# Designing a minibinder for polyamine aminopropyltransferase

Target, polyamine aminopropyltransferase: MIQKLFSYIIPIKIFKKKSERSKIIEVTWANGELVLDSENTNYSYGSLQRILRYGLRNIGYDKILKMDHILLLGVAGGSVIKTLVDEIEYKGKVTGVEIDSEIIQIANQYFDLDKIKQLEIIIDDAFEFVLKTKNKYDLIIIDIFEDIKMPNFLFESFFSERICFLLKNNGFVLFNTMILDEAHNVRNRKYISEIDSNLYTSKMLPRIEVHNELIIIEKSFKF

Starting binder: MTKIQQKRKIERTFASKASDAMDRFEKRIKKRESPEEEIKDLIDLVKTLLKLRIEEEINLKAID

Here is the predicted structure of the unmutated complex.
């Protein structure tokens, strides 16, 4: 409790563990809030929560409240799930796919992730899960990082086509990306250009929290 | 190292130093027998944390 108060002066680390998949995982009091960080970036809560909240607001809270099933690829500490359940008051199901079970243990201990009744956690590789799932979703949030890096498969056309196929009518993809150089700008523009504009509309929300760019895809009905 | 990695390393280092300062304060306060000593320990903690914040800001600024 006193650490929370003094964290307004300077962040105070309260937990550190070396994870095999994520390398270093830390929990820190920062400005009166607990955050989850990796070695070189914020993994959950803090700036990441603001980034994804902005994306959810852009989709529209009234639309989200009508959704039945949301897929989250990359759970980490679960901050976007708390934005959905506590801030937006979404009442539907959330399926969270996370490859690192150690991060889920930390999220349960420090962020009460296991107390969210609407949440189903699946420990699996997101690539494999997406290929085998038989469900369709109203919203698919892609939030997968290995520290500051993003796996290349997320940007391949076969994967984006599968993700879009998993959308229900009027469904959305919210894709969180990191832009560190011009090659990443080219990567994102190519990704957008490969989305079938007859079936989907897409847009980019650039320069969120300095290095993040959100890609939003909507499954639209055109005559 | 990239600028993002350098800044993150500095932030982690200072968050660890702040944690150490909190631990030392907590151990010391348990041994105190008077409010005057407890207040002095609290003031010393605040001064330490402020100094760490200033040092962190200087180090972060040097990267830009």
């Amino acid at each position: 409790m006193i650490q929370k108060l003094f964290s307004y002066i300077i962040p105070i680390k309260i937990f550190k563990k070396k994870s095999e998949r994520s390398k270093i995982i830390e929990v820190t009091w920062a400005n009166g809030e607990l955050v989850l960080d990796s070695e070189n970036t914020n993994y959950s809560y803090g700036s990441l929560q603001r980034i994804l909240r902005y994306g959810l607001r852009n989709i529209g809270y009234d639309k989200i409240l009508k959704m039945d099933h949301i897929l989250l690829l990359g759970v980490a500490g679960g901050s976007v799930i708390k934005t959905l359940v506590d801030e937006i008051e979404y009442k539907g199901k959330v399926t969270g796919v996370e490859i690192d079970s150690e991060i889920i243990q930390i999220a349960n201990q420090y962020f009460d992730l296991d107390k969210i009744k609407q949440l189903e956690i699946i420990i699996d590789d997101a690539f494999e899960f997406v290929l085998k799932t038989k469900n369709k979703y109203d919203l698919i949030i892609i939030d997968i990082f290995e520290d500051i890096k993003m796996p290349n498969f997320l940007f391949e056309s076969f994967f984006s086509e599968r993700i879009c196929f998993l959308l229900k009518n009027n469904g959305f993809v919210l894709f969180n990306t990191m832009i560190l150089d011009e090659a990443h700008n080219v990567r994102n523009r190519k990704y957008i250009s490969e989305i079938d504009s007859n079936l989907y509309t897409s847009k980019m929300l650039p320069r969120i929290e300095v290095h993040n760019e959100l890609i939003i895809i909507e499954k639209s009905f055109k005559f | 190292m990239t600028k993002i990695q350098q800044k993150r390393k500095i932030e982690r280092t200072f968050a660890s130093k702040a944690s150490d300062a909190m631990d030392r304060f907590e151990k010391r306060i348990k041994k105190r027998e008077s409010p005057e000593e407890e207040i002095k320990d609290l003031i010393d903690l605040v001064k330490t944390l402020l100094k760490l914040r200033i040092e962190e800001e200087i180090n972060l600024k040097a990267i830009d």

Nothing here has been tested in a laboratory: all structures and effects on binding are computed predictions.

## Round 1

What do S16V, E26K and E56N do to the starting binder?

Prediction: They come out far behind, and the start remains the parent sequence. No reliable binding pose emerges. Binder Ser16 hydrogen-bonds to target Lys13, which a valine side chain cannot do, while the two glutamates have little or no target contact.

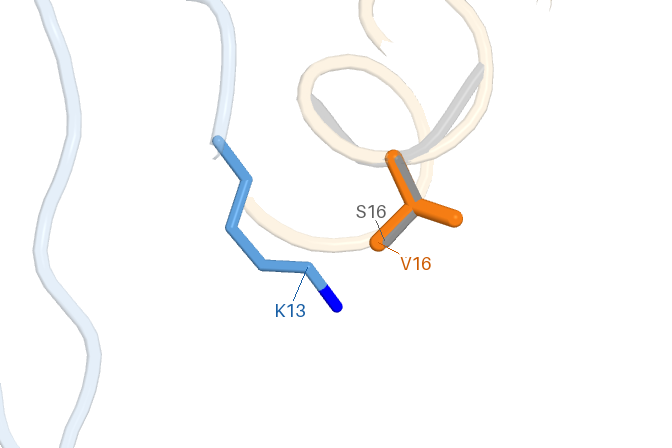
S16V beside target Lys13, with old side chains gray, new ones orange and target residues blue. Each close-up shows one of several predicted models, with close polar atoms joined by dashes; some don't hold up in repeat predictions, and the text doesn't count them.

## Round 2

How does the binder fare with R8Q, A15Q and E26Q?

Prediction: It is far inferior by the score, with uncertain placement. Glutamine cannot keep binder Arg8's salt bridge to target Asp37. It may also crowd position 15, where alanine touches target Pro11 and shares a backbone hydrogen bond with Lys13.

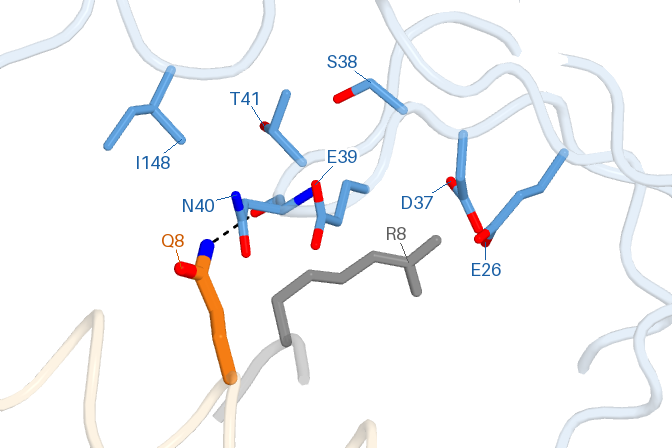
R8Q with target Asp37, Asn40 and nearby residues.

## Round 3

What follows from F14Y, M22L and L52M?

Prediction: The set is predicted to be very harmful, leaving no dependable pose. Binder Met22 lies against target Gln3, Phe6 and Ile12, whereas Phe14 and Leu52 only graze the target. These substitutions are conservative, and the contacts do not explain the drop.

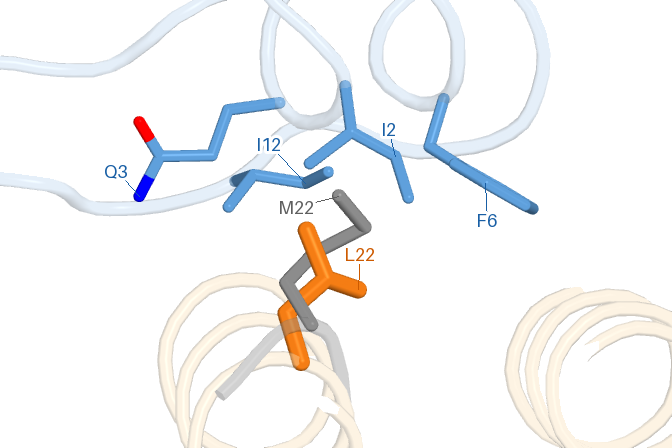
M22L with target Ile2, Gln3, Phe6 and Ile12.

## Round 4

Where do A18P, M22Q and F25Y leave the design?

Prediction: It falls far behind, without a trustworthy pose. Binder Ala18 rests against target Ile12, and proline may distort the first helix there. Gln22 brings a polar amide to a largely hydrophobic patch, while Tyr25 replaces a ring that just brushes target Ile2.

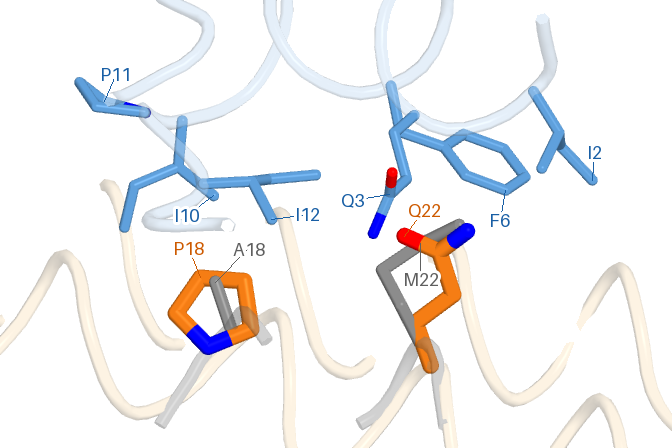
M22Q and A18P near target Phe6 and Ile12.

## Round 5

What is the effect of R8N, R12L and S19E?

Prediction: The variant is far inferior by the score and cannot be placed with confidence. Binder Arg8 and Arg12 form salt bridges to target Asp37 and Glu26, and Ser19 hydrogen-bonds to the Lys13 backbone. Removing both positive charges plausibly costs much on this acidic patch.

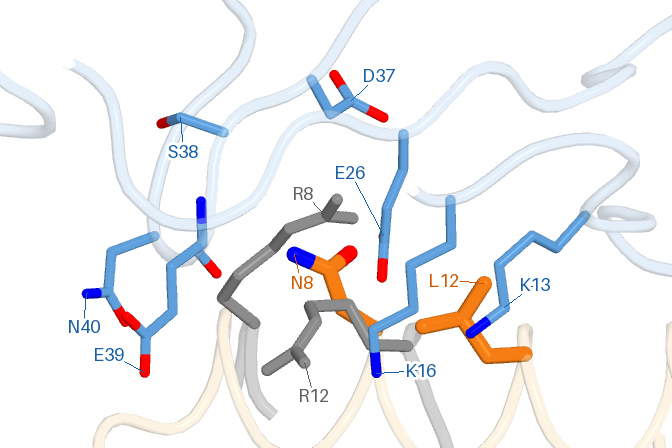
R8N and R12L, overlaid on the parent's pose, near target Glu26 and Asp37.

## Round 6

How do I4L, F14Y and M22A compare with the parent sequence?

Prediction: They trail it badly, with the pose unresolved. Binder Ile4 touches target Leu180 and His211, and leucine changes the shape offered to them. Ala22 may be too short to reach target Gln3 and Ile12, while Tyr14 adds a hydroxyl at the interface's margin.

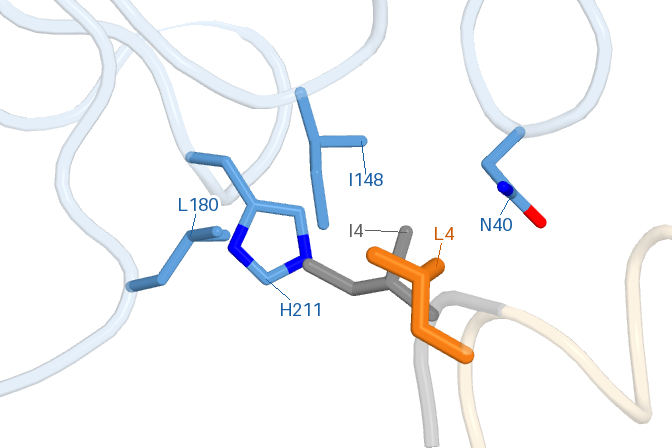
I4L with target Asn40, Ile148, Leu180 and His211.

## Round 7

What happens with R8E, A18L and S19V?

Prediction: Together they are predicted to be very harmful, and no convincing pose forms. Binder Glu8 would face target Asp37 with a like charge. Leu18 adds bulk beside target Ile12, and Val19 lacks the hydroxyl that bonds to the Lys13 backbone.

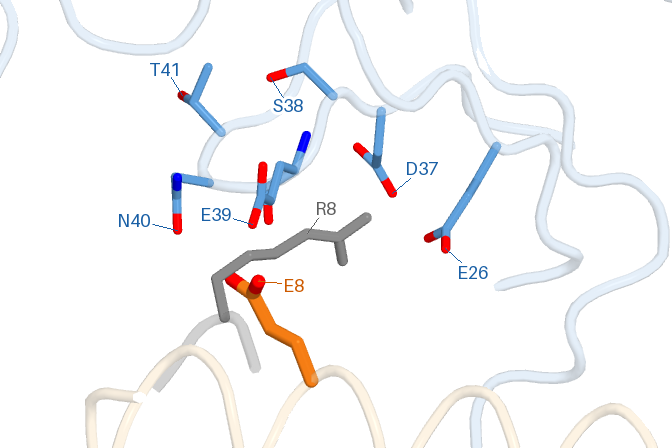
R8E, overlaid on the parent's pose, near target Asp37 and Asn40.

## Round 8

How does the design respond to I4Y, R8H and M22V?

Prediction: It comes out ahead and becomes the parent sequence, carrying all three substitutions forward. Binder Tyr4 keeps target His211, trades Leu180 for Ile148, and both touches and hydrogen-bonds to Thr41. His8 gives up the salt bridge but stays against target Asp37 and Asn40, adding hydrogen bonds to the backbone of Ser38, Glu39 and Thr41.

Binder Val22 keeps target Gln3 and Ile12 but loses Phe6, and binder Arg12 gains a hydrogen bond to the Glu39 backbone. Closer pairing with the target loop from Ser38 to Thr41 probably explains the gain, though no substitution is tested alone.

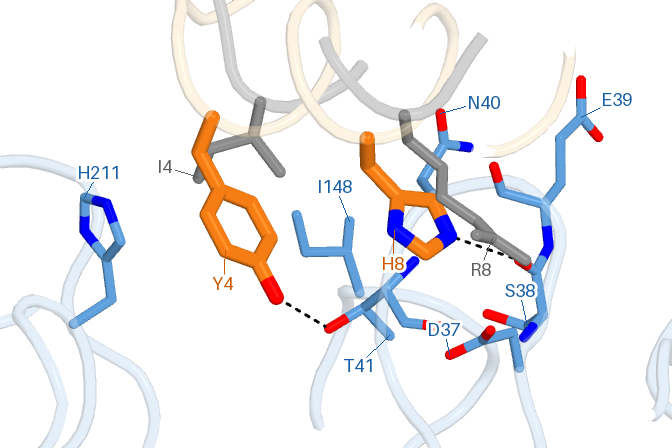
R8H and I4Y with target Asp37 through Thr41, Ile148 and His211.

## Round 9

What do H8F, A15V and E56D bring?

Prediction: They are far inferior by the score, with no credible pose. Binder Phe8 lacks the ring nitrogens that let histidine hydrogen-bond to the target loop. Val15 may crowd the backbone pairing with target Lys13, while Asp56 shortens a peripheral side chain.

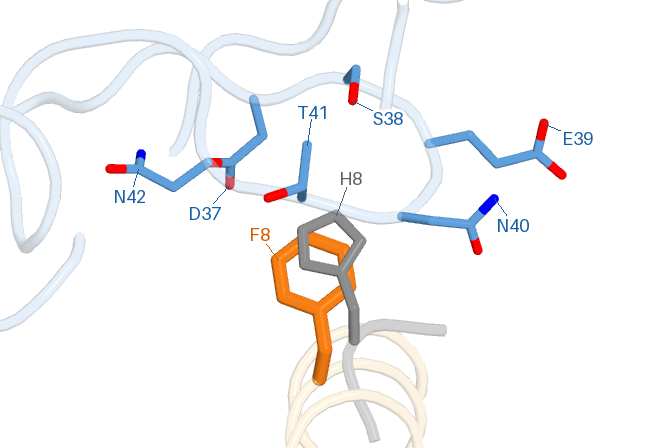
H8F beside target Asp37 through Asn42.

## Round 10

What comes of R12E, A15I and L49E?

Prediction: The variant lands far behind, its position in doubt. Binder Glu12 would turn the attraction to target Glu26 into repulsion, and Ile15 adds bulk near target Pro11. Glu49 puts a charge where leucine contacts the hydrophobic target residues Phe6, Ile9 and Ile10.

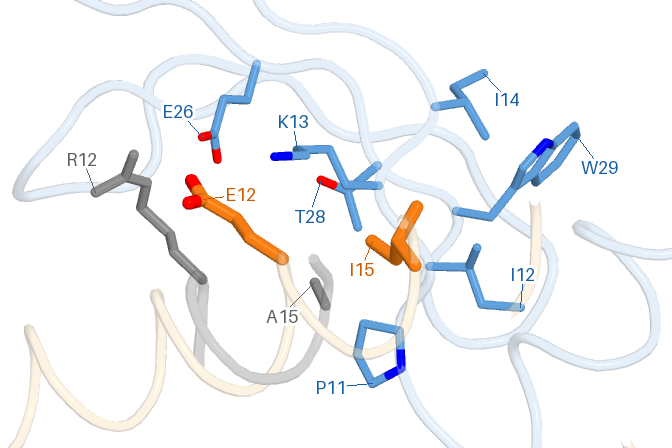
R12E and A15I, overlaid on the parent's pose, near target Pro11, Lys13 and Glu26.

## Round 11

How do E26T, L45I and L49E play out?

Prediction: They are predicted to be very harmful, and docking is unreliable. Binder Glu26 only skims the target, while Leu45 and Leu49 both meet target Phe6. Burying a charge at 49 is again a likely cost, though Ile45's altered branching could contribute.

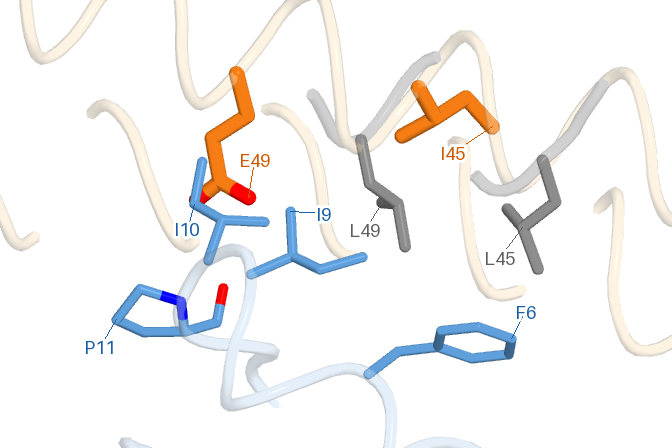
L49E and L45I, overlaid on the parent's pose, near target Phe6, Ile9 and Ile10.

## Round 12

Where does the binder stand with H8N, R12A and A15G?

Prediction: It is far inferior by the score and finds no clear pose. Binder Asn8 may not reproduce histidine's fit to the target loop, and Ala12 cannot form a salt bridge with target Glu26. Gly15 removes the methyl group beside target Pro11 and may loosen the helix.

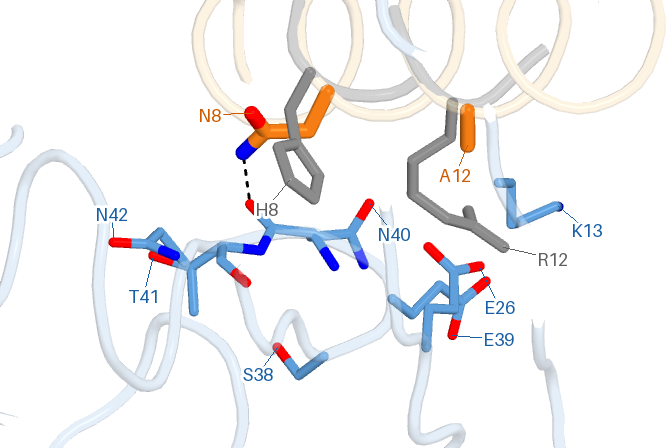
H8N and R12A near target Glu26 and Ser38 through Asn42.

## Round 13

What changes with Q5E, R53E and E56P?

Prediction: The design drops far behind, with no settled placement. Binder Gln5 touches target Asn40 and Ile148, so Glu5 adds charge near an already acidic loop. Glu53 cannot donate arginine's hydrogen bond to the target Ile9 backbone, and Pro56 may bend the second helix.

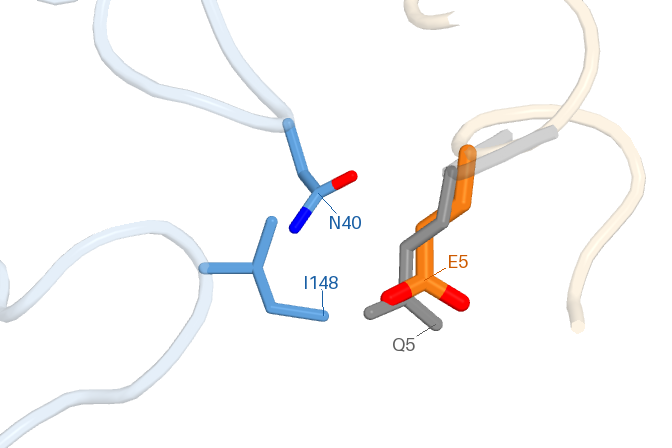
Q5E with target Asn40 and Ile148.

## Round 14

How do Y4T, R12K and L49I perform?

Prediction: They are far inferior by the score. Binder Thr4 retains only target His211, losing Thr41 and Ile148. Lys12 forms salt bridges with target Glu26 and Asp37, and its backbone partner is Ser38 instead of Glu39. Ile49 keeps leucine's contacts.

Binder His8 also loses its contact with target Asp37 and its bond to Ser38, and Arg53 loses its bond to Ile9. The extra salt bridge apparently cannot offset these losses.

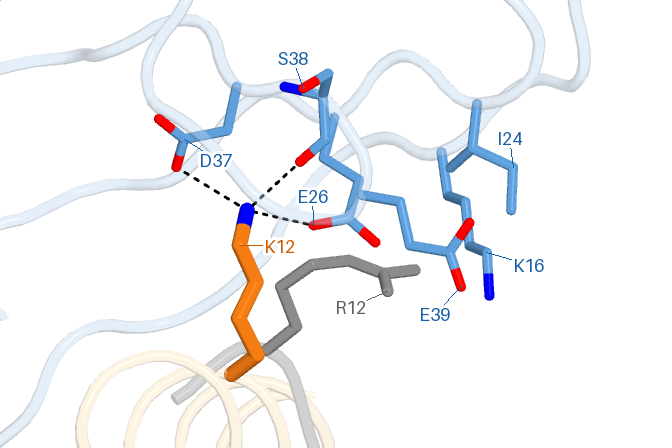
R12K near target Glu26, Asp37, Ser38 and Glu39.

## Round 15

What results from Y4F, A18D and F25R?

Prediction: The combination is predicted to be very harmful, leaving the pose uncertain. Binder Phe4 lacks the hydroxyl for bonding to target Thr41. Asp18 and Arg25 place charges where alanine and phenylalanine meet target Ile12 and Ile2, probably a poor match.

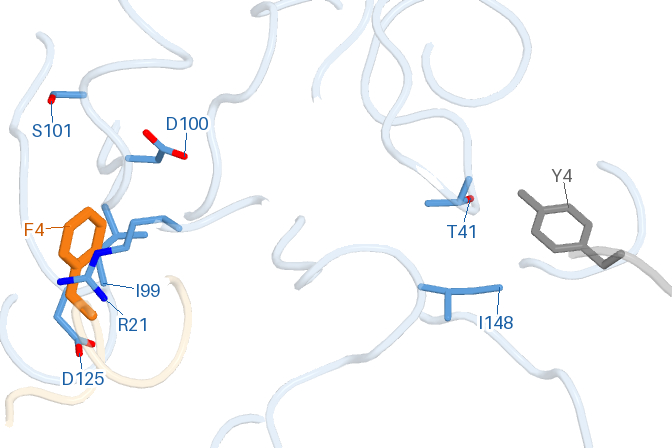
Y4F, overlaid on the parent's pose, with target Thr41, Ile148 and nearby residues.

## Round 16

How do H8R, A15S and A18G affect the design?

Prediction: It comes out far behind. Binder Arg8 restores the salt bridge to target Asp37 but loses histidine's hydrogen bonds to the loop backbone. Ser15 still touches target Pro11 but no longer pairs with the Lys13 backbone, and Gly18 scarcely reaches Ile12.

Binder Val22, Val46 and Arg53 also lose contacts, suggesting that the fit loosens along both helices.

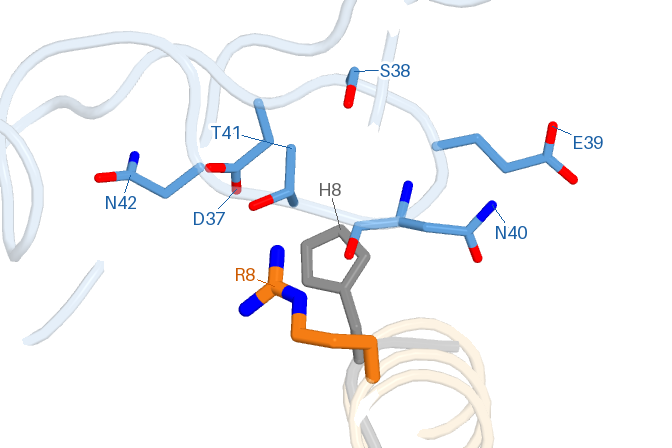
H8R beside target Asp37 through Asn42.

## Round 17

What do V46T, L49M and E56M do?

Prediction: The variant is superior by the score, and all three substitutions are kept. Binder Thr46, similar in shape to valine, still meets target Phe6. Met49 holds target Phe6 and Ile10 but releases Ile9, as binder Arg53 shifts its side-chain contact from Ile10 to Ile9.

Binder Met56 lies against target Ile10 and Pro11, where glutamate made only glancing contact, and Ala15 gains target Ile12. Wider hydrophobic coverage may explain the improvement, although the individual contributions are unknown.

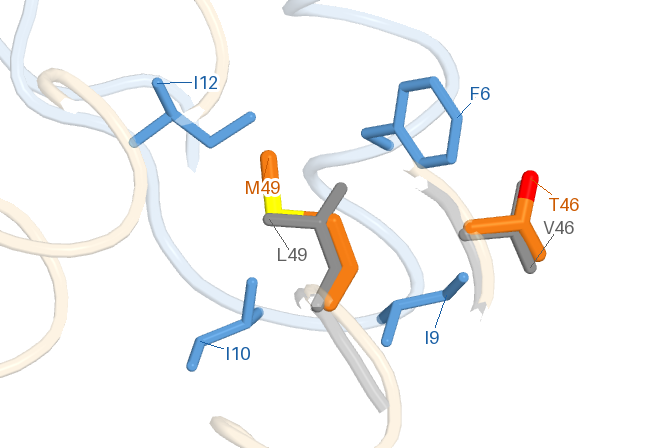
L49M and V46T with target Phe6, Ile9, Ile10 and Ile12.

## The best design

The best design combines I4Y, R8H and M22V with V46T, L49M and E56M. It is superior to the start by the score, and its interface is predicted with confidence.

Final binder: MTKYQQKHKIERTFASKASDAVDRFEKRIKKRESPEEEIKDLIDLTKTMLKLRIEMEINLKAID

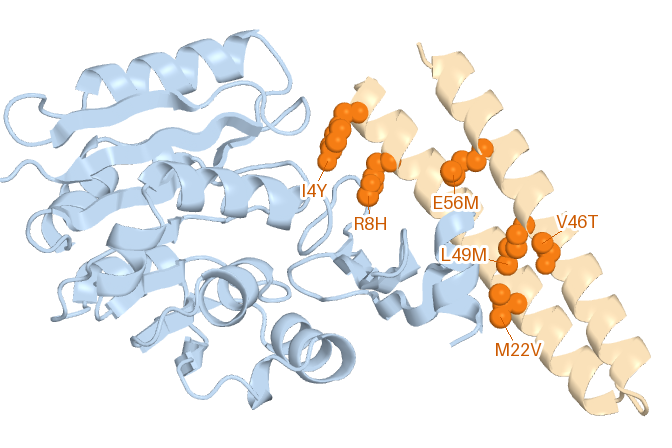
The final complex, with the target pale blue, the binder pale orange and side chains that differ from the start as orange spheres.

## What does this target want from a binder?

At the target loop from Ser38 to Thr41, the predictions favor side chains that make hydrogen bonds: binder Tyr4 for Thr41 and His8 for the loop backbone. Nearby, binder Lys9 and Arg12 supply positive charge for target Glu39 and Glu26.

Along target Pro11 to Lys13, they favor small residues, with alanine at binder positions 15 and 18 and serine at 16 and 19 to hydrogen-bond with Lys13.

The target's hydrophobic stretch from Ile2 to Ile12 suits mostly nonpolar partners: binder Phe14, Val22, Phe25, Leu42, Leu45, Met49, Leu50 and Met56. Thr46 is accommodated beside target Phe6, and Arg53 bonds to the Ile9 backbone.

The predictions disfavor sets that put acidic residues at binder positions 8, 12, 18, 49 or 53, bulk or glycine at 15 and 18, or proline within a helix. Since substitutions always come in groups, these position-by-position preferences remain inferences.